# Mutating an antibody against a RelE/ParE family toxin

Our target is a type II toxin-antitoxin system RelE/ParE family toxin from Carbonactinospora thermoautotrophica.

Target sequence: MAYRIIFDPYADAVRKTLPLAAKVALRALLAALARDPTVVGRSVGGNPFHRSASFGKHGLVFYFDDMRQTITIKEIIWAK

Starting antibody Fv, numbered sequentially along each chain: VH: QVQLVQSGAEVKKPGASVKVSCKASGYTFTKHYIHWVRQAPGQRPEWMGWIDPGLGISKYSQKFQDRVNLTRDTSASTVFMELINLRFEDTAIYYCIRMDDEWPWGQGTLVTVSS VL: EIVLTQSPLSLPVTLGQPASISCRSSQDLRYSNGETFLNWFQQRPGQSPRRLIYKVSERDSGVPDRFSGSGSGTDFTLRISRVEAEDIGVYYCMQTLQIPLTFGQGTRLEIK

Modelled complex:
């Protein structure tokens, strides 16, 4: 079953401001996360459910893989 | 086989800054976060922050946010921790740690702040 | 932030006897999936800390089976079934549920 993707307000605001190429790359990452977040990205450390994944050349997403097939996007960074 | 090797001890005056290096080997440097923890004499360890070596993106504990800077040189597989405006209370052993799999710790770097 | 409180802070023991160290958390350390992110570390004199136990009760690689962890929610225990001379040092609990990551005050294990 696919994971539900939820955005924290700050992450949602950043998402809206991304350049088009970054938005396209982010959409691809979100689709991969929705399919299986455990094989995408990596643990930030100490807790396997606090994860990050890169997108495009300069993007990084921090997300929680918690409860009942839901991914919460906590932060989106586009490092130019 | 996995190793984190830190630079040597430092003696600094109050108000100065220090930059501690942590060289990683035995794994793909950009695939694992590096965390920094310090331990003052007789005190519990304190978490300072982490860095993603791939993109160089860092996060810090609120206590250290204004004074710590984490950077890396991917060609040297090395992370750096810089702490500015040193105070006597900053005297501690500073550790770099990979907080996954084998949980390797660096050997520690003693930073002594004295006048 | 999550506060971890250890007791006792100093624990004198006789070689060959059991030892128990408690750690209490100010908040439930259970993640939404039921897993609990409480770890135990050993720091021998002059050395870096070494992880002994993760997820309350899982022994790390190379850790002798005389070390065990138990507990749930906010109350946790590290046990050493038979203390050996090499076990002297300071023991810390640490939570990795949320940042900032935090440690207990430490328990100094000493031989009587």
């Amino acid at each position: 079953m696919a994971y539900r993707i939820i955005f924290d307000p700050y992450a949602d605001a950043v998402r809206k401001t991304l350049p088009l190429a970054a938005k396209v790359a982010l959409r691809a990452l979100l689709a991969a996360l929705a399919r299986d977040p455990t094989v995408v990205g990596r643990s930030v450390g100490g807790n396997p459910f606090h994860r990050s994944a890169s997108f495009g050349k300069h993007g990084l997403v921090f997300y929680f893989d918690d409860m009942r097939q839901t991914i919460t996007i906590k932060e989106i960074i586009w490092a130019k | 086989q996995v190793q984190l090797v830190q630079s040597g001890a430092e003696v600094k005056k109050p108000g100065a800054s220090v930059k501690v290096s942590c060289k990683a080997s035995g794994y793909t440097f950009t695939k694992h976060y590096i965390h920094w923890v310090r331990q003052a004499p007789g005190q519990r360890p304190e978490w300072m922050g982490w860095i993603d070596p791939g993109l160089g993106i860092s996060k810090y504990s609120q206590k250290f946010q204004d004074r710590v800077n984490l950077t890396r040189d991917t060609s040297a597989s090395t992370v750096f921790m810089e702490l500015i405006n040193l105070r006597f209370e900053d005297t501690a052993i500073y550790y770099c740690i990979r907080m996954d799999d084998e949980w390797p710790w660096g050997q520690g770097t003693l930073v002594t702040v004295s006048s | 932030e999550i506060v971890l409180t250890q007791s006792p802070l100093s624990l004198p023991v006789t070689l060959g006897q059991p030892a128990s160290i408690s750690c209490r958390s100010s908040q439930d350390l259970r993640y939404s999936n039921g897993e609990t992110f409480l770890n135990w570390f050993q720091q021998r004199p002059g050395q870096s800390p070494r992880r002994l136990i993760y997820k309350v009760s899982e022994r790390d690689s190379g850790v002798p089976d005389r070390f065990s962890g138990s507990g749930s929610g906010t109350d946790f225990t590290l046990r050493i079934s038979r203390v050996e001379a090499e076990d002297i040092g300071v023991y810390y609990c640490m939570q990795t549920l949320q940042i900032p990551l935090t440690f207990g005050q430490g328990t100094r294990l000493e031989i009587k």

Every structure and binding effect we discuss is inferred by computation, and none is observed experimentally.

## Heavy Leu55Asn and light Phe37Tyr

This mutant is expected to be a much weaker binder than our reference, the starting design, and has no reliable pose. In the reference, heavy Leu55 rests against target His58 and Leu60, and light Phe37 against target Asn47, Pro48 and Phe49. Both mutations add polarity to packing contacts, so either could be responsible.

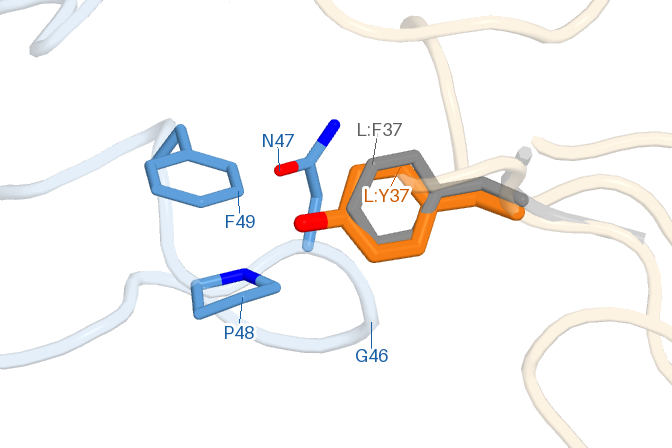
Light Phe37Tyr on the reference pose near target Gly46 to Phe49, with the old side chain gray, the new orange and the target blue. Each close-up shows one of several predicted models, with close polar atoms joined by dashes; some don't hold up in repeat predictions, and the text doesn't count them.

## Heavy Asp52Ser and light Thr96Leu

Again the modelled interaction gets much weaker, leaving no trustworthy pose. Serine cannot keep heavy Asp52's salt bridge to target Arg42. Leucine, meanwhile, lacks the hydroxyl that light Thr96 offers the backbone of target Gly46.

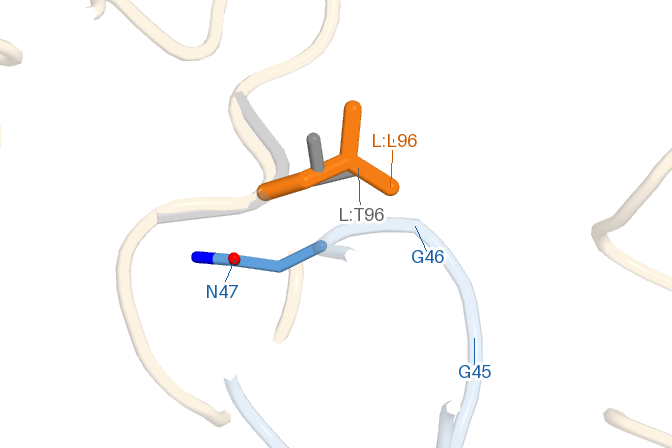
Light Thr96Leu on the reference pose, beside target Gly45, Gly46 and Asn47.

## Heavy Leu55Gln

Here we expect a weaker binder. The antibody docks differently: heavy Gln55 leaves target His58 and Leu60, touches Ile6 and Thr72, and hydrogen-bonds to Asp8 and the Phe7 backbone. That suggests the leucine helps hold the original pose.

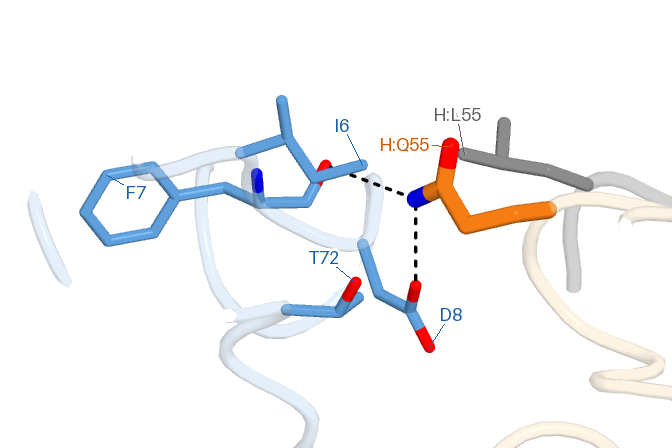
Heavy Leu55Gln near target Ile6, Phe7, Asp8 and Thr72, with the old binder laid onto the new pose.

## Heavy Ile57Ser and light Phe37Leu

The prediction is a much weaker interaction, with no dependable placement. Heavy Ile57 normally covers target Leu60, Ile77 and Ala79, a hydrophobic patch that serine would suit poorly. But light 37 also loses its ring, so we cannot separate the effects.

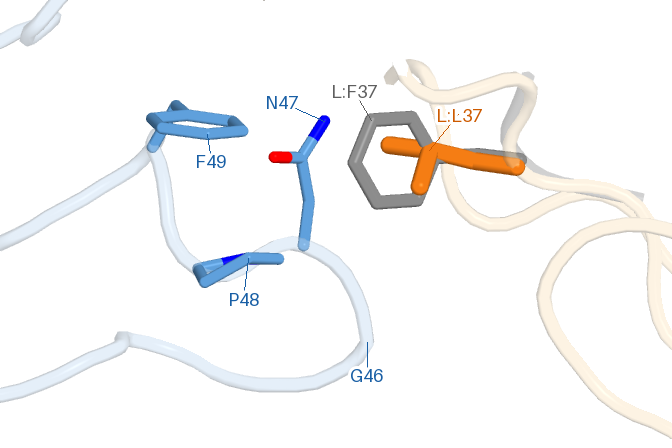
Light Phe37Leu on the reference pose, facing target Gly46 to Phe49.

## Heavy Asp52Asn and light Tyr31Ala

This pair, too, is expected to bind much more weakly, and its pose is uncertain. Asparagine removes the heavy-chain charge facing target Arg42. Alanine removes the light-chain tyrosine that lies against target Phe49 and His50 and hydrogen-bonds to the Asp65 backbone.

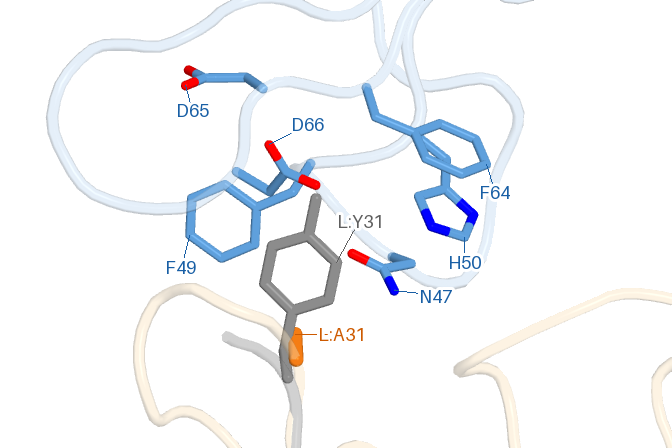
Light Tyr31Ala on the reference pose, near target Phe49, His50 and Asp65.

## Heavy Thr30Ile and light Thr96Ala

The modelled interaction gets weaker, and the pose shifts. Heavy 30, formerly just grazing target Arg42, now meets Tyr10 and makes a backbone hydrogen bond to Lys74. Light Ala96 loses the threonine's hydrogen bonds to target Gly46 and Asn47, which may loosen the hold on that loop.

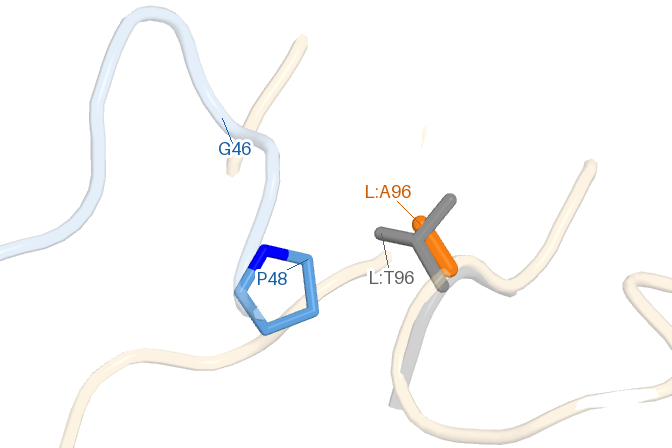
Light Thr96Ala by target Gly46 and Pro48, with the old binder laid onto the new pose.

## Light Tyr31Val and light Leu97Gln

This mutant is expected to be a weaker binder. Light Val31 still touches target Phe49 but loses the His50 contact and the hydrogen bond to Asp65. Light Gln97, where leucine only brushed the target, adds a backbone hydrogen bond to His50, apparently without making up the difference.

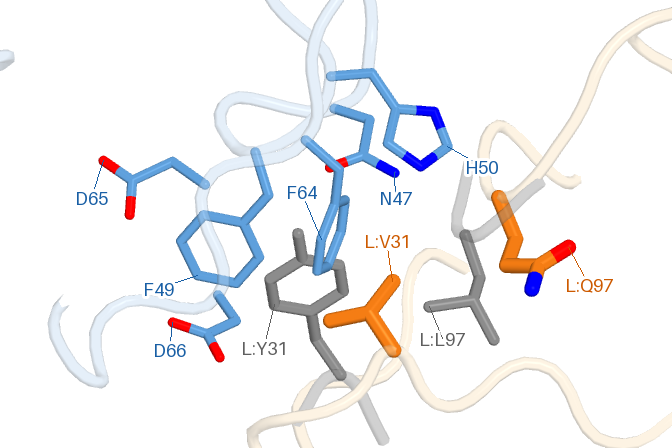
Light Tyr31Val and Leu97Gln near target Asn47, Phe49, His50 and Asp65.

## Heavy Lys31Leu

Predicted binding is essentially unchanged. The lysine hardly reaches target Arg42, whereas the leucine sits against Tyr10, Lys74 and Glu75 in a different pose. New contacts alone do not guarantee a gain, and we keep our reference.

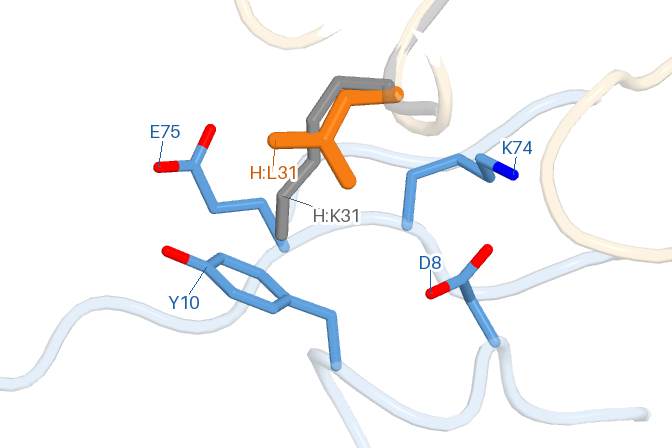
Heavy Lys31Leu near target Tyr10, Lys74 and Glu75, with the old binder laid onto the new pose.

## Light Glu35Tyr and light Phe37Met

The modelled interaction gets stronger, and this mutant becomes the reference. Light 35 still meets target Phe49, now with an aromatic ring, plausibly a better partner than a carboxylate. Flexible light Met37 keeps target Asn47 and Phe49 while releasing Pro48. We cannot credit either mutation alone.

Elsewhere, heavy Tyr33 reaches target Ser43, and light Ser32 gains a backbone hydrogen bond to target Arg68. Light Tyr31 and Thr96 lose their bonds to target Asp65 and Asn47, respectively.

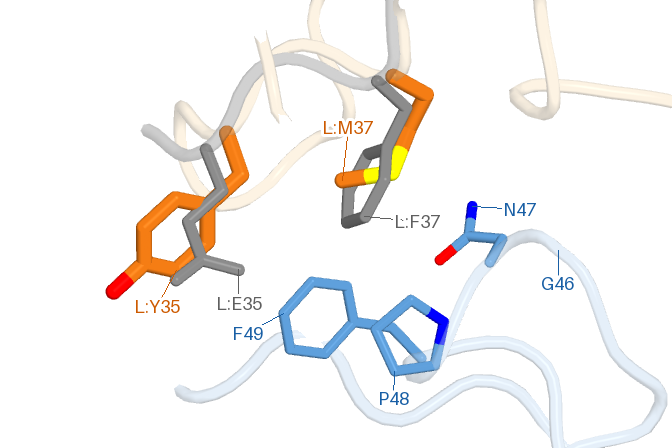
Light Glu35Tyr and Phe37Met beside target Gly46 to Phe49.

## Heavy His35Thr and light Tyr31Arg

Against this new reference, we expect a much weaker binder, with no settled pose. Threonine may be too short to replace heavy His35's hydrogen bond to the target Val44 backbone. Arginine puts a charge where light Tyr31's ring meets target Phe49 and His50.

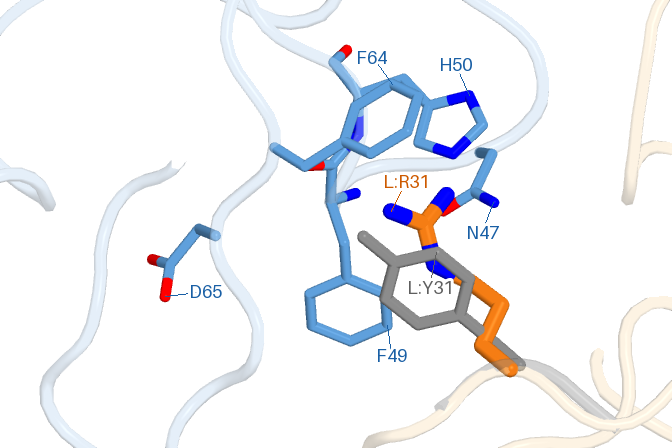
Light Tyr31Arg on the reference pose, near target Phe49, His50 and Phe64.

## Heavy Leu55Asn and light Thr96Asp

The modelled interaction becomes much weaker, and no credible pose emerges. Heavy 55 again offers an amide to target Leu60, its packing partner in the reference. At light 96, aspartate brings a potentially buried charge to the spot where threonine hydrogen-bonds to target Gly46.

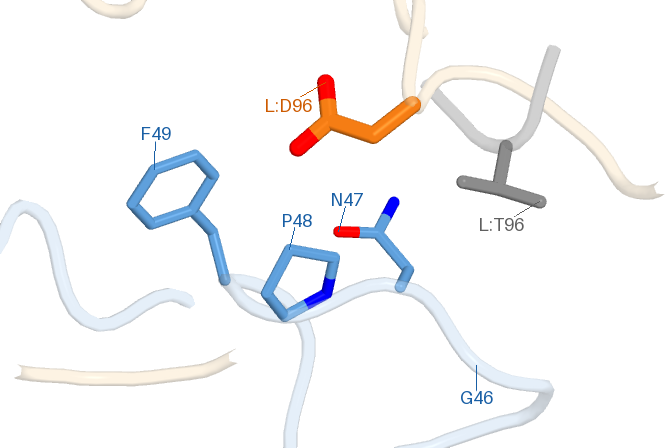
Light Thr96Asp beside target Gly46, Asn47, Pro48 and Phe49.

## Heavy Tyr33Trp and light Tyr35Phe

Both positions stay aromatic, yet the mutant is expected to be a much weaker binder, its placement unresolved. Heavy Tyr33 fits against target Arg42, Ser43 and Val44 and hydrogen-bonds to Ser52; tryptophan lacks that hydroxyl and may crowd the site. Light 35, against target Phe49, also loses a hydroxyl and could contribute.

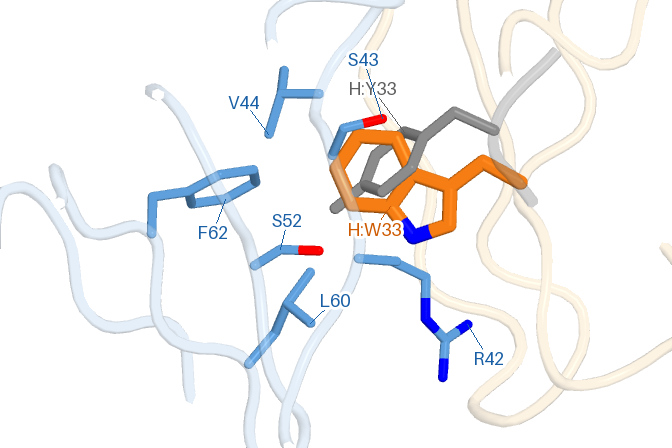
Heavy Tyr33Trp among target Arg42, Ser43, Val44, Ser52, Leu60 and Phe62.

## Heavy Leu55Gln, in the Tyr35 and Met37 light-chain background

This time the modelled interaction gets much weaker, without a convincing pose. Because the mutation stands alone, we can attribute the loss to it. The likely reason is that target Leu60 prefers a hydrocarbon neighbour to an amide.

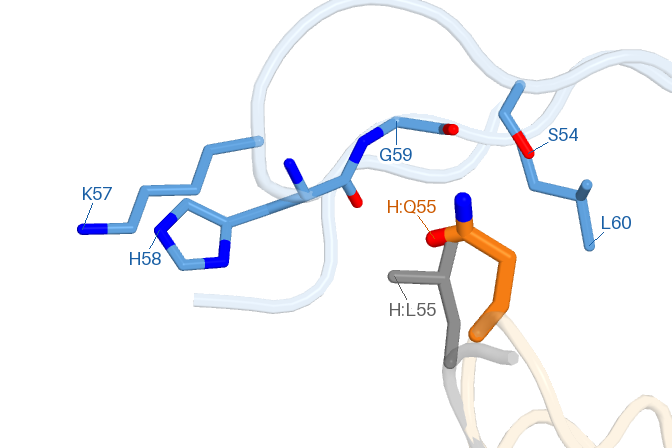
Heavy Leu55Gln on the reference pose, near target Lys57 to Leu60.

## Light Ser32Trp and light Tyr35Trp

A much weaker binder is predicted, with no reliable docking. In the reference, light Ser32 bonds through its backbone to target Arg68, and light Tyr35 lies against target Phe49. Two tryptophans may simply overfill this loop.

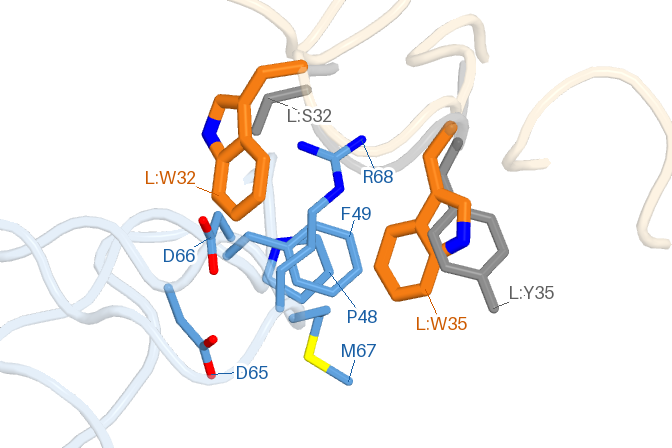
Light Ser32Trp and Tyr35Trp on the reference pose, near target Phe49, Asp66 and Arg68.

## Heavy Asp52Asn and heavy Leu55Pro

The modelled interaction is much weaker, and the pose cannot be trusted. Asparagine gives up the salt bridge to target Arg42. Proline replaces the leucine touching target Leu60 and may also distort the heavy-chain loop.

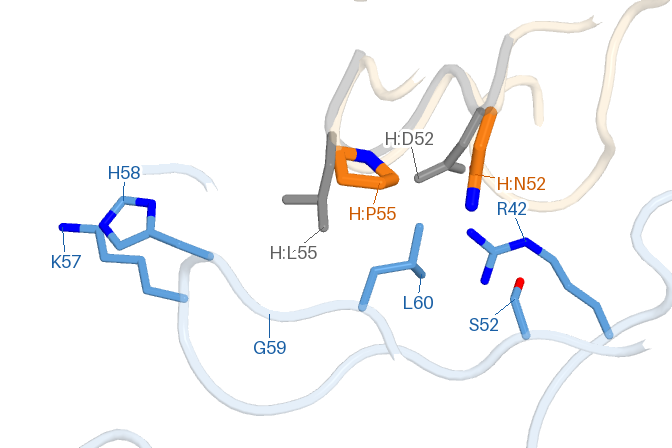
Heavy Asp52Asn and Leu55Pro on the reference pose, near target Arg42, His58 and Leu60.

## Light Leu97Gln

This mutant is expected to be a stronger binder, so it becomes our reference. Where leucine skims target Asn47 and His50, light Gln97 makes a backbone hydrogen bond to Asn47. Light Tyr31 gains hydrogen bonds to those same two residues, and light Asn33 trades target Phe49 for a bond to the Asp66 backbone. Heavy Tyr33 loses target Ser43, and heavy His35 its bond to target Val44.

The glutamine side chain's role is unclear and may be indirect. Its earlier pairing with light Tyr31Val now points toward the valine as the problem, although the backgrounds differ.

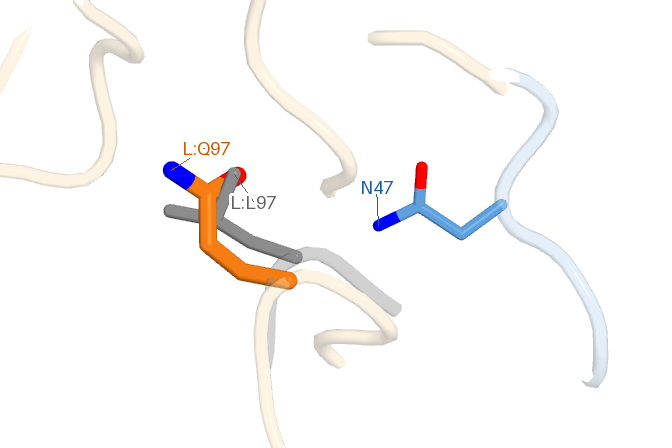
Light Leu97Gln beside target Asn47.

## Heavy Asp52Glu and light Leu101Tyr

The modelled interaction gets stronger, and we carry both mutations forward. Heavy Glu52 keeps the salt bridge to target Arg42 and the Leu60 contact, while its longer side chain also packs against the arginine. Light Leu101 has no steady contact, but tyrosine reaches the target Gly45 backbone with a hydrogen bond. Either or both could explain the gain.

Heavy His35 also recovers its bond to target Val44, and heavy Tyr33 exchanges target Arg42 for Ser43 and Phe62.

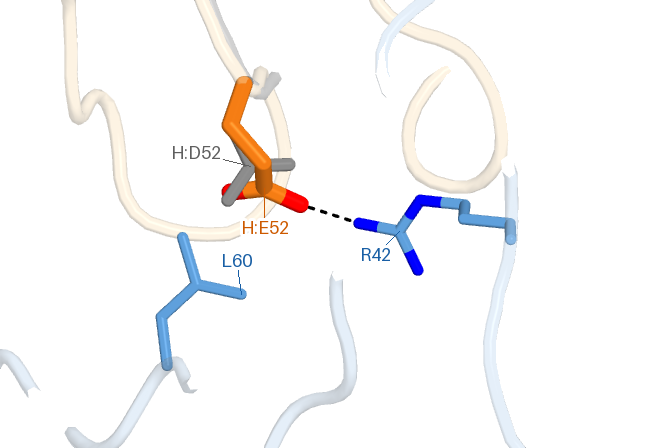
Heavy Asp52Glu with target Arg42 and Leu60.

## What this target wants from a binder

Our best design combines heavy Asp52Glu with light Glu35Tyr, Phe37Met, Leu97Gln and Leu101Tyr. It is expected to be a much stronger binder than the starting design, and its interface is modelled with confidence.

Final sequence: VH: QVQLVQSGAEVKKPGASVKVSCKASGYTFTKHYIHWVRQAPGQRPEWMGWIEPGLGISKYSQKFQDRVNLTRDTSASTVFMELINLRFEDTAIYYCIRMDDEWPWGQGTLVTVSS VL: EIVLTQSPLSLPVTLGQPASISCRSSQDLRYSNGYTMLNWFQQRPGQSPRRLIYKVSERDSGVPDRFSGSGSGTDFTLRISRVEAEDIGVYYCMQTQQIPYTFGQGTRLEIK

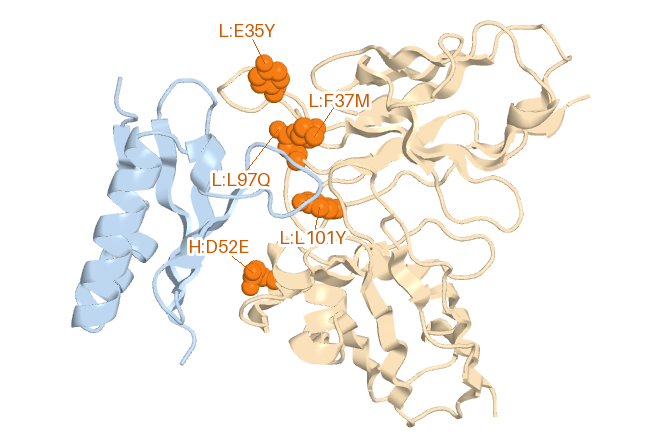
The final complex, with the target pale blue, the binder pale orange and the side chains that differ from the start as orange spheres.

On the heavy chain, the predictions favor hydrophobic Leu55 and Ile57 over the strand surface around target Leu60 and Ile77. They favor an acid at heavy 52 for target Arg42, and retain heavy Lys59 opposite target Glu75 and heavy Tyr33 bonded to target Ser52.

The target loop from Val44 to Gly46 exposes its backbone, and the favored design answers with hydrogen bonds from heavy His35, the heavy Met99 backbone, light Thr96 and light Tyr101. Around target Phe49, the predictions favor light Tyr31, Tyr35 and Met37, with glutamine at light 97 near target Asn47.

The clearest thing to avoid is a polar amide at heavy 55. With less certainty, because these mutations come in pairs, the predictions also disfavor neutralizing heavy 52, replacing light Tyr31 or Thr96, and adding tryptophan at heavy 33 or light 32 and 35.